User: What is this target, and what are the two starting sequences?

Advisor: It is a cytochrome b5 heme-binding domain-containing protein from the CS clade, and the sequence may be one domain of it. The binder is an 87-residue minibinder.

Target sequence: MRDFTAGELARHDGSDKSLPLYLSIKGVVYDITKGKDYYGPDGVYPFAGKEVARAFALFSTEETDCNDNLEGLSYTELENLRDWTARFNSKYPIIGRLVATKQS
Starting binder, the first parent sequence: MTMKEKLEEFKRALKEGDIEKMREILEGMDFEGAFALFVAVYAYLEENPELREEMLKRLRKMVKSLPPEKSEEIGEHLNNVEYKLSQ

Backbone model:
Amino acid sequence: MRDFTAGELARHDGSDKSLPLYLSIKGVVYDITKGKDYYGPDGVYPFAGKEVARAFALFSTEETDCNDNLEGLSYTELENLRDWTARFNSKYPIIGRLVATKQS
Amino acid sequence: MTMKEKLEEFKRALKEGDIEKMREILEGMDFEGAFALFVAVYAYLEENPELREEMLKRLRKMVKSLPPEKSEEIGEHLNNVEYKLSQ
């Protein structure tokens, strides 16, 4: 279990092929390398290296929706996020969480 | 077959009303693939409002033809498409 800043998470977006793929859902960081066919450089999702809770809720693959703002979302949208989170919890290892800053 | 190729085949089957082909494509997908496909379906119908009524009818007919567990999953994706189009 490790703390990640947004900048550290962003390095795991598939641009450096020597690094595993990560993403965050509401600050929980998953190793999504097994999903490289979806999240890798040739995949269909822009999600690697990003916080994706809002995008999952909104049924969206827009990069501008990759953040954790859930304000004003409907029951249906929040249910989408719950479904994605449950599926991620069953498929991908949790490896840490996002933090605003690291204390050393 | 790439996800992009599957999307193009699915859109073709949707336009042709080929329910069996749509079902075959979806039965071979996991959750992440089906989600991406339906986000793309939303984008297609959002850009083509004249097609929405007929294409949504065909999609709902296809969903009802799926095995129950898959029908529930895919039905929720179609509900999301309908919800977003109503915004």
């Amino acid at each position: 279990m490790r703390d990640f800043t947004a900048g550290e998470l962003a390095r795991h977006d598939g641009s450096d092929k020597s690094l595993p793929l990560y993403l965050s859902i509401k600050g929980v960081v998953y190793d999504i390398t097994k999903g490289k066919d979806y999240y890798g450089p040739d995949g269909v999702y822009p999600f690697a290296g990003k916080e994706v809770a809002r995008a999952f809720a909104l049924f969206s693959t827009e990069e501008t929706d990759c953040n954790d703002n859930l304000e004003g979302l409907s029951y249906t949208e929040l249910e989408n996020l719950r479904d994605w989170t449950a599926r991620f919890n069953s498929k991908y290892p949790i490896i840490g969480r996002l933090v605003a800053t690291k204390q050393s | 077959m790439t996800m992009k190729e599957k999307l193009e085949e699915f859109k073709r089957a949707l336009k042709e009303g080929d329910i069996e082909k749509m079902r075959e494509i979806l039965e071979g997908m996991d959750f992440e693939g089906a989600f991406a496909l339906f986000v793309a379906v939303y984008a297609y119908l959002e850009e083509n409002p004249e097609l929405r009524e007929e294409m949504l009818k065909r999609l709902r007919k296809m969903v009802k033809s799926l095995p129950p567990e898959k029908s529930e999953e895919i039905g929720e994706h179609l509900n999301n498409v309908e919800y977003k189009l109503s915004q």

Nothing discussed here has been made or tested in a lab; the structures and the binding effects are all predictions.

User: What does the site offer a binder?

Advisor: Mostly aromatic surface with charge around it. The target shows Y38, Y39, W84 and F88 on helices and Y45, F47, F59 and Y92 on loops. Near them sit basic R87 and K91 and acidic D37, D42 and D83. The binder's helix 3 covers the middle: its F31 and F35 lie on the target's W84, and its E32 pairs with K91 and hydrogen-bonds to Y39 and Y92. The binder's D30, in the loop just before, reaches Y38 and K91. Helix 1 touches V44 through M3, and helix 5 lines up along F59.

User: Take K4R first. K4 is on helix 1 and has no steady contact with the target. Does arginine change anything?

Advisor: Predicted binding is unchanged, so the parent sequence stays as it is. R4 comes only marginally near the target's G43. Both side chains are long and positively charged, which may be why the swap matters so little.

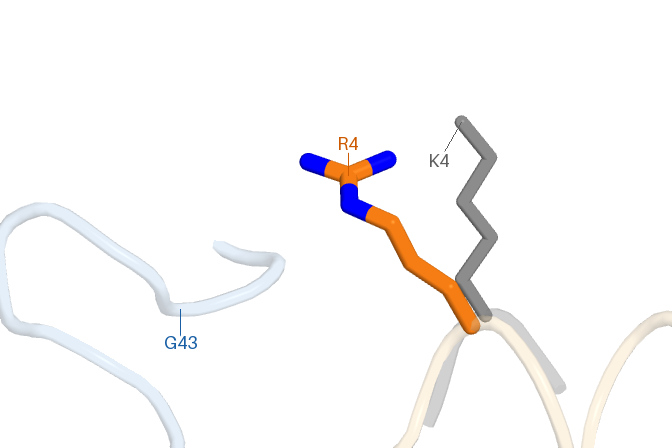
Close-up of K4R near the target's G43, with the old side chain in gray, the new one in orange and target residues in blue. Only one of the repeated predictions is pictured each time, with dashes for its possible hydrogen bonds; a bond that most other predictions lack is treated as absent in the text.

User: Next, F38W/N80A. Binder F38 on helix 3 rests on the target's F59; binder N80 on helix 5 also touches F59 and hydrogen-bonds to the target's own N80.

Advisor: This mutant is inferior by the score, and neither edit is kept. W38 still covers F59, but A80 touches nothing steadily, and the neighboring binder residue H77 loses F59 as well. Alanine can't replace the asparagine's side-chain hydrogen bond, a likely part of the cost, though the pair was never separated.

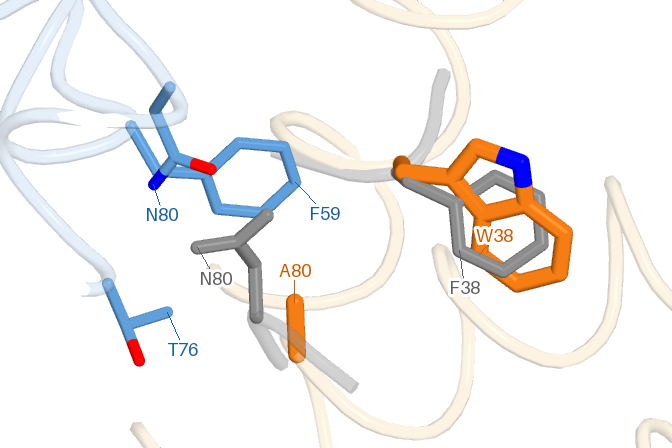
Close-up of F38W/N80A beside the target's F59, T76 and N80.

User: What about G33R? G33 is on helix 3, and its backbone hydrogen-bonds to the target's Y38.

Advisor: No real difference in predicted binding; the parent sequence keeps its glycine. R33 now lies against Y38 with its side chain, while the backbone bond is gone. Elsewhere, binder F35 gains F47 and T61, but D30 loses its packing on Y38. These gains and losses may roughly cancel.

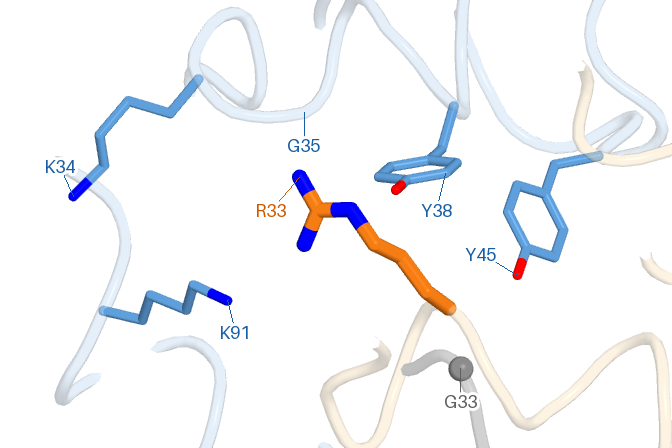
Close-up of G33R with the target's K34, G35, Y38, Y45 and K91.

User: Then A36L, also on helix 3. A36 packs against the target's Y45 and makes a backbone hydrogen bond to it.

Advisor: Predicted binding is reduced, and A36 stays. Oddly, L36 keeps both interactions and adds V44, so the contact list doesn't account for the loss. Leucine is much bulkier than alanine, and one possibility is that the extra size fits poorly here.

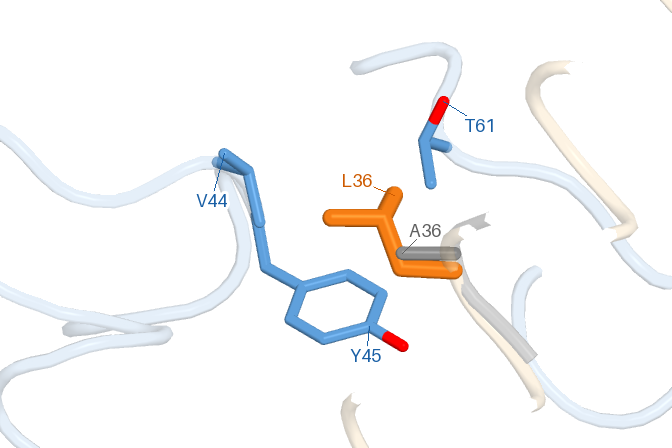
Close-up of A36L with the target's V44, Y45 and T61.

User: F31V trims a helix 3 aromatic that sits on the target's W84 and R87. How does that fare?

Advisor: Far inferior by the score, so F31 remains. V31 still reaches both W84 and R87, but with a smaller side chain and no ring. Losing aromatic surface against a tryptophan and an arginine probably explains much of the drop. The backbone bond from G33 to Y38 also disappears.

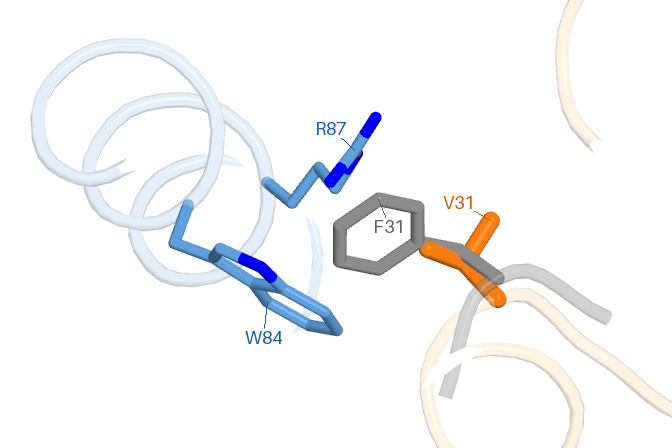
Close-up of F31V with the target's W84 and R87.

User: Now three edits together, M3P/E32V/V81A. M3 touches the target's V44, and V81 on helix 5 touches F59. E32 is the busiest: it packs on Y38, Y39, W84, K91 and Y92, hydrogen-bonds to Y39 and Y92, pairs with K91, and uses its backbone to bond Y45.

Advisor: Predicted binding is strongly reduced, and all three edits are dropped. The model no longer places the binder with confidence, so there are no new contacts worth reading. Valine has no charge to offer K91, which may contribute, but the mutant can't say which edit does the damage.

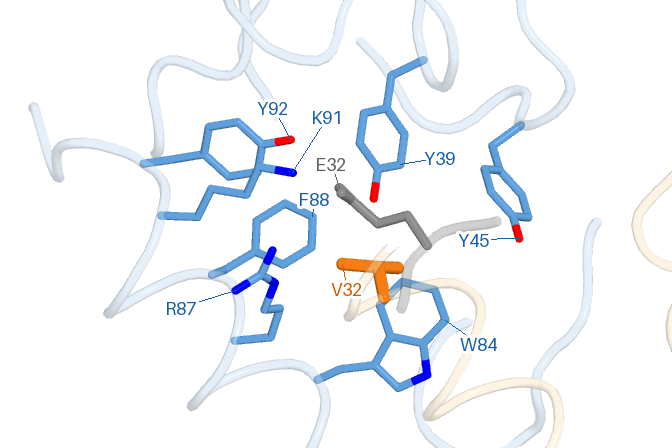
Close-up of E32V from this mutant, with the target's Y39, Y45, W84, R87, F88, K91 and Y92.

User: V39Q/N80L/Y83E is another triple. V39 on helix 3 packs on the target's F59 and T61, binder N80 holds F59 and the target's N80, and Y83 on helix 5 only grazes S74 and E77.

Advisor: It is inferior by the score, and the parent sequence is again unaltered. Q39 stays on F59 and hydrogen-bonds to its backbone but gives up T61. L80 keeps F59 without the hydrogen bond to the target's N80. E83 makes no steady contact, and H77 loses F59. A polar residue at 39 and a greasy one at 80 both run against what was there, but the blame can't be divided.

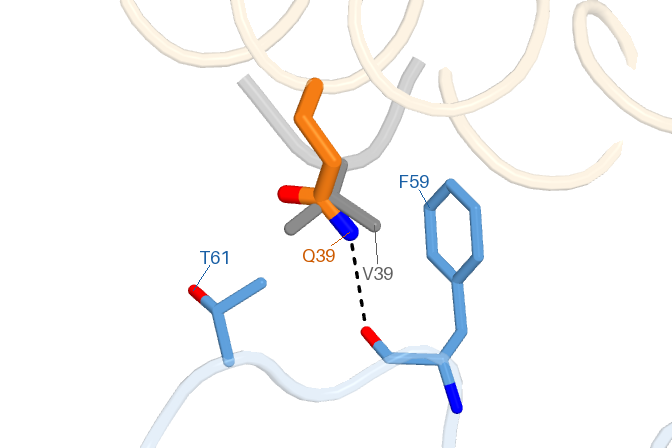
Close-up of V39Q from this mutant, with the target's F59 and T61.

User: And D30F/E32T/F35Y? D30 hydrogen-bonds to the target's Y38, packs on it and pairs with K91. E32 has the broad set of contacts already described, and F35 packs on Y45, F59 and W84.

Advisor: Much worse predicted binding, with nothing carried forward. Once more no trustworthy placement of the binder comes out, so its contacts are unknown. Two of the edits remove negative charges that faced K91, a plausible factor, but the three changes are not separable.

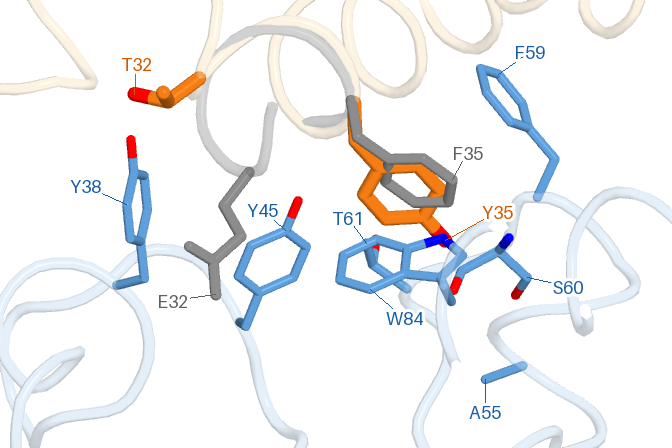
Close-up of E32T and F35Y laid onto the earlier design's pose, with the target's Y38, Y45, A55, F59, S60, T61 and W84.

User: D30S tests that loop position alone. Is a small polar residue enough?

Advisor: Not by the prediction: binding is reduced, and D30 stays. S30 preserves the hydrogen bond and the packing on Y38, but not the salt bridge to K91. The missing negative charge is the likeliest reason, although G33 also loses its backbone bond to Y38.

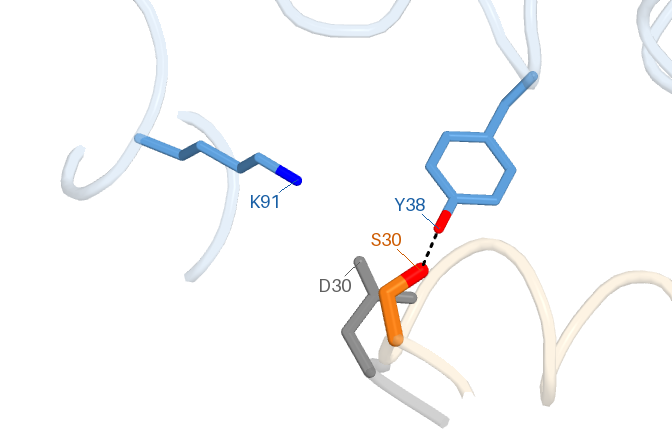
Close-up of D30S with the target's Y38 and K91.

User: Consider K4R/E16A/F31Y. K4 and E16, both on helix 1, lack steady target contacts; F31 lies on W84 and R87.

Advisor: Predicted binding is improved, and all three edits enter the parent sequence. R4 now hydrogen-bonds to the backbone of the target's G43, Y31 keeps W84 and R87, and A16 remains out of contact. F35 gains F47 and T61, and E76 on helix 5 pairs with R87, while G33 loses its backbone bond to Y38. K4R alone made no difference earlier, so the gain belongs to the combination; tyrosine at least preserves the aromatic ring.

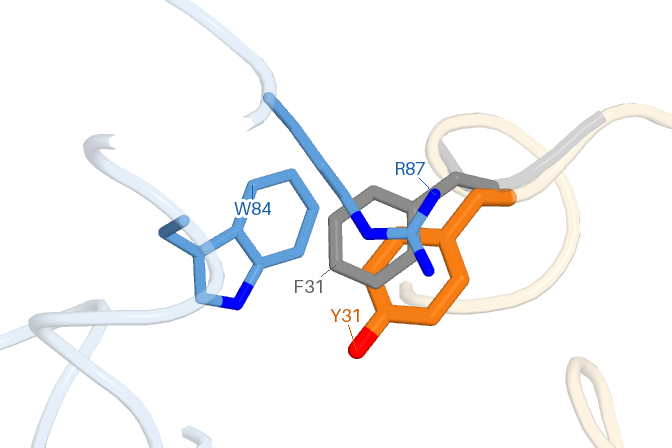
Close-up of F31Y from this mutant, with the target's W84 and R87.

User: On that new parent, V39N puts a polar residue where valine packs on F59 and T61.

Advisor: It is inferior by the score, so V39 is retained. N39 still touches both target residues, and binder K84 merely moves its hydrogen bond from the backbone of L58 to that of F59. The contacts look nearly equal; the likely difference is that asparagine is polar and a poorer partner for a phenylalanine.

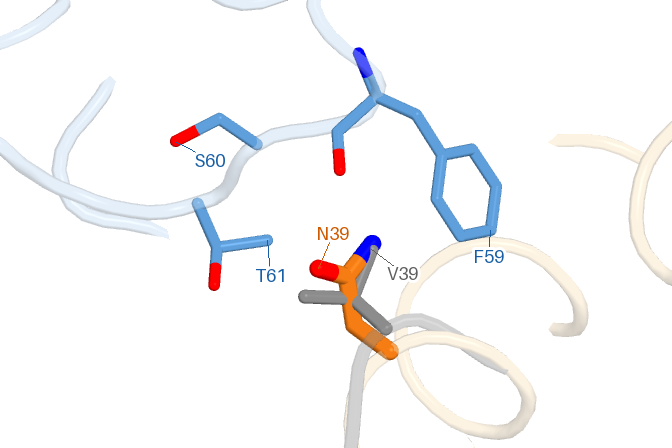
Close-up of V39N with the target's F59, S60 and T61.

User: How about A36I/E73Y/K84V? A36 has its Y45 contacts, E73 on helix 5 pairs with the target's R87, and K84 hydrogen-bonds to the backbone of L58 and packs on F59.

Advisor: Predicted binding falls sharply, and the parent sequence is kept. The whole binder shifts: I36 ends up against Y38, Y39, V44 and W84, Y73 touches nothing steadily, and V84 makes only slight contact with T76. Y31 loses W84, and E32 loses its backbone bond to Y45. Isoleucine is again a bulky residue at 36, but two useful polar side chains went at the same time, so the cause stays open.

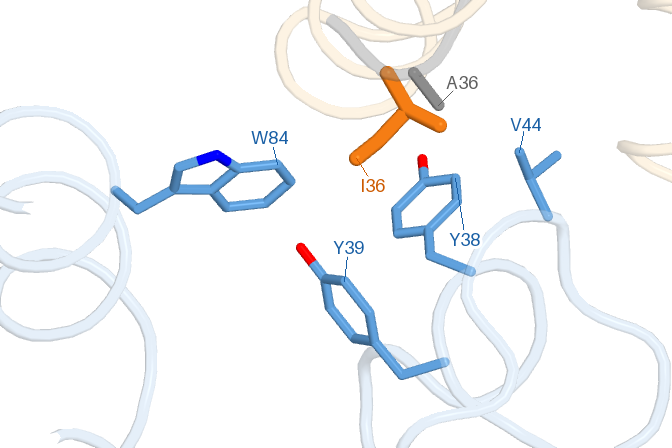
Close-up of A36I in the shifted pose, the old binder laid onto it, with the target's Y38, Y39, V44 and W84.

User: M3L swaps one greasy side chain for another at the start of helix 1, where M3 packs on V44.

Advisor: The mutant is superior by the score, and L3 joins the parent sequence. L3 touches V44 and also Y38, while R4 gains packing on V44. With a single edit, the credit is clear; more nonpolar contact is the probable reason.

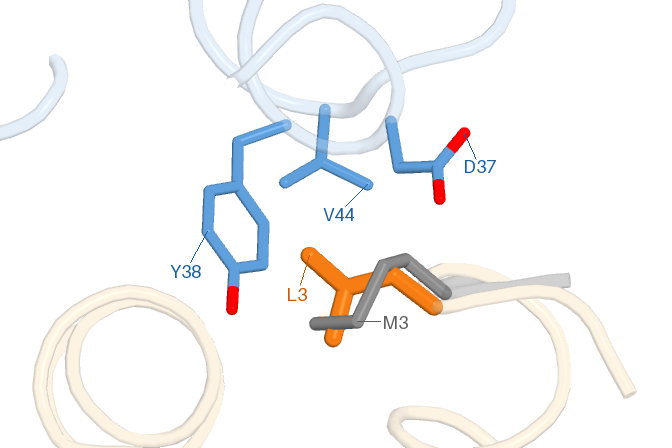
Close-up of M3L with the target's D37, Y38 and V44.

User: E32K isolates the glutamate that holds K91, Y39 and Y92. What does reversing its charge do?

Advisor: Predicted binding is hugely reduced, so E32 stays. The binder can no longer be placed with confidence, and K32's contacts can't be read. The simplest inference is charge: a lysine here would face the target's K91, positive against positive.

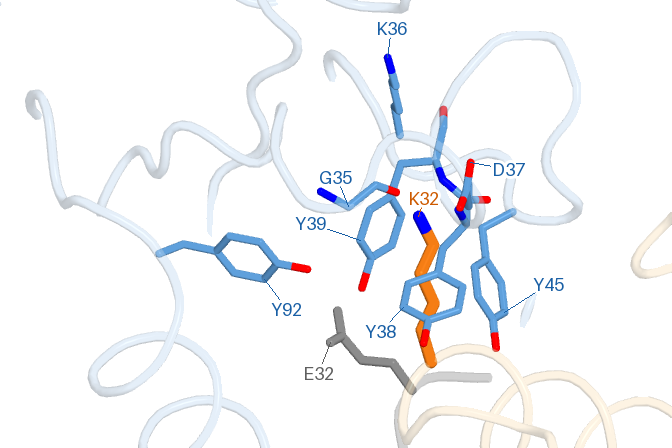
Close-up of E32K laid onto the earlier design's pose, with the target's G35, K36, D37, Y38, Y39, Y45 and Y92.

User: Y31 sits on W84 and beside R87. Could Y31E do better by pairing with that arginine?

Advisor: The pairing does form, yet the mutant is far inferior by the score, and Y31 is kept. E31 reaches R87 but abandons W84. E73 loses its own salt bridge with R87, and F35 lets go of F47 and T61. One new charge pair apparently doesn't repay the lost aromatic contact.

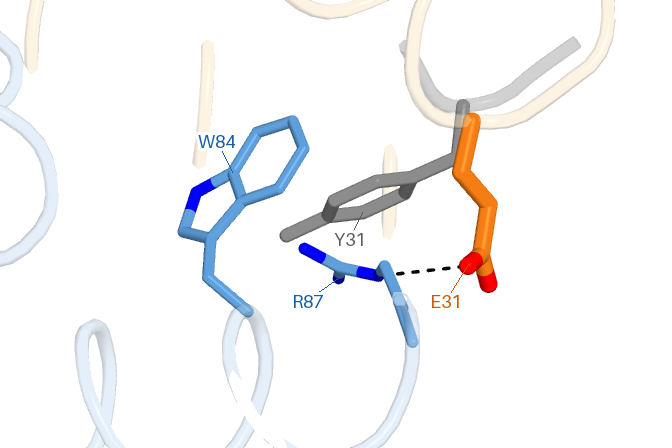
Close-up of Y31E with the target's W84 and R87.

User: D30V returns to the loop. D30 still bonds to Y38 and pairs with K91; what if it turns greasy?

Advisor: A large drop in predicted binding, and D30 remains. V30 still packs on Y38, but the hydrogen bond and the salt bridge are both gone, and E32 loses its bond to Y39. Valine's side chain can do neither polar job, which fits the deeper loss than with serine.

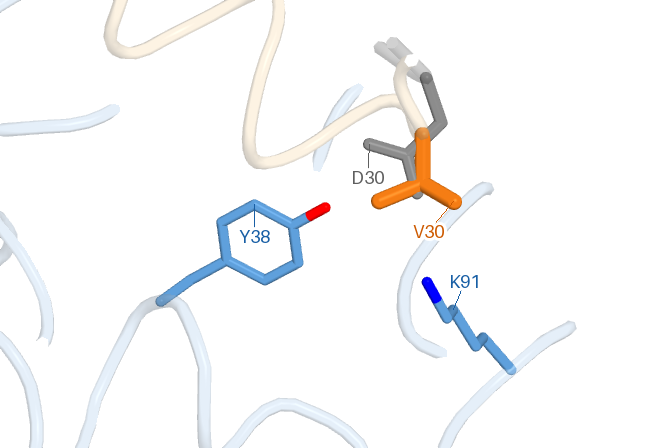
Close-up of D30V with the target's Y38 and K91.

User: E76K flips a charge on helix 5. E76 pairs with the target's R87 but also sits near acidic D83.

Advisor: Predicted binding is improved, and K76 is carried forward. K76 now has R87 as a like-charged neighbor, while Y31 gains a hydrogen bond to D83. Removing the repulsion from D83 probably outweighs the salt bridge given up.

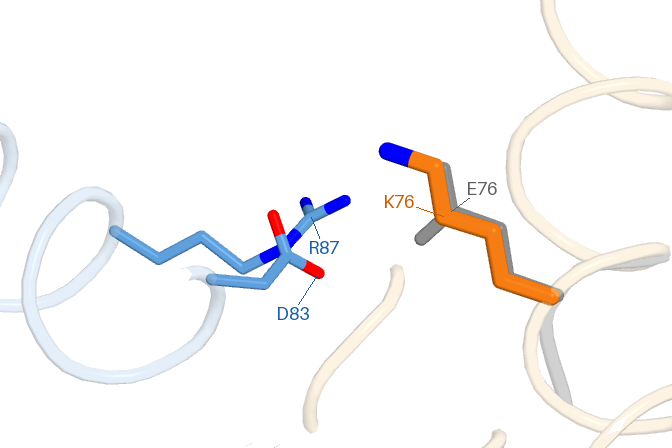
Close-up of E76K with the target's D83 and R87.

User: A36G/L51K, then. A36 has its packing and backbone bond on Y45; L51, on helix 4, has no steady target contact.

Advisor: This one is superior by the score, and both edits join the parent sequence. G36 keeps the backbone bond but loses the packing, and K51 is still out of contact. L7 on helix 1 gains V44, and G33 gains a backbone bond to Y45, though D30 loses its salt bridge with K91. The smaller residue at 36 may let the chains sit better, but L51K was never tried apart from it.

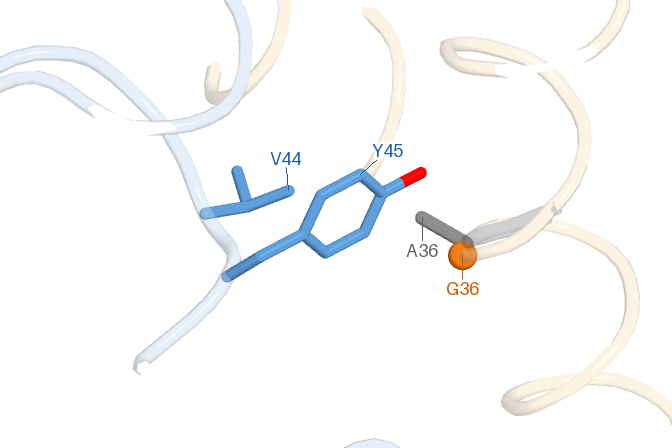
Close-up of A36G from this mutant, with the target's V44 and Y45.

User: Finally, Y31F removes a hydroxyl. Y31 packs on W84 and R87 and hydrogen-bonds to D83. Does that bond matter?

Advisor: Not visibly: predicted binding is unchanged, and the parent sequence keeps Y31. F31 holds W84 and R87 and loses the bond to D83, while L3 gains Y45. The ring seems to matter more than the hydroxyl.

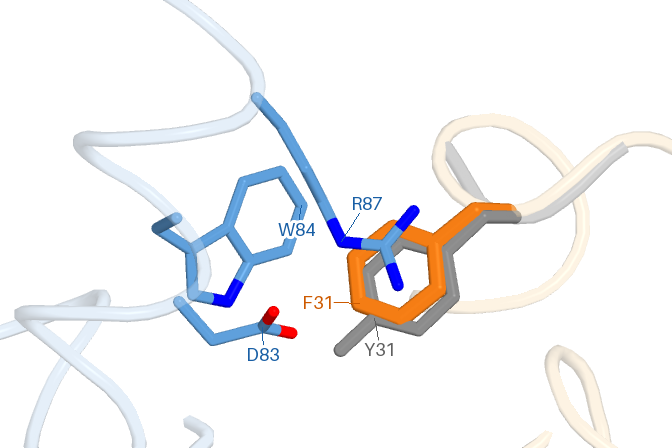
Close-up of Y31F with the target's D83, W84 and R87.

User: So which sequence stands at the end?

Advisor: The parent sequence carrying M3L, K4R, E16A, F31Y, A36G, L51K and E76K is the overall best, far superior to the start by the score, with a confidently predicted interface.

Final binder: MTLREKLEEFKRALKAGDIEKMREILEGMDYEGAFGLFVAVYAYLEENPEKREEMLKRLRKMVKSLPPEKSEEIGKHLNNVEYKLSQ

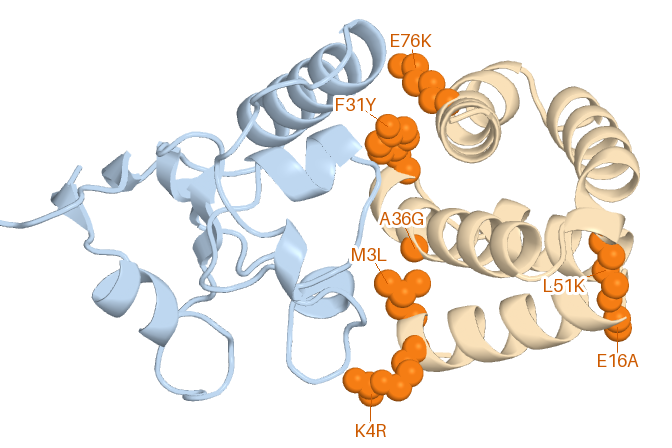
The whole final complex, target in pale blue and binder in pale orange, with the side chains that differ from the start as orange spheres.

User: What, then, does this target want from a binder?

Advisor: The predictions favor an aromatic residue at 31, lying on the target's W84 and R87. Phenylalanine and tyrosine serve about equally, while valine and glutamate cost a great deal. They favor glutamate at 32, facing K91, Y39 and Y92; lysine there is very damaging. Aspartate suits position 30: serine is worse and valine much worse, although the final model does without its salt bridge to K91, so its hydrogen bond to Y38 may matter too.

Against F59, position 39 should stay greasy; asparagine is worse even while touching the same residues. At 3, leucine beats methionine by reaching both Y38 and V44. At 76, near D83, lysine beats glutamate, and the final model shows the two forming a salt bridge.

Position 36 seems to want a small residue beside Y45. Leucine alone is worse, while the evidence on isoleucine and glycine comes from combined edits. F35, binder N80 and K84 also hold contacts worth keeping, but they were changed only in company, so their individual weight is uncertain. Position 33 tolerated arginine. What to avoid is bulk at 36, positive charge facing K91, and trading the aromatic on W84 for a charge.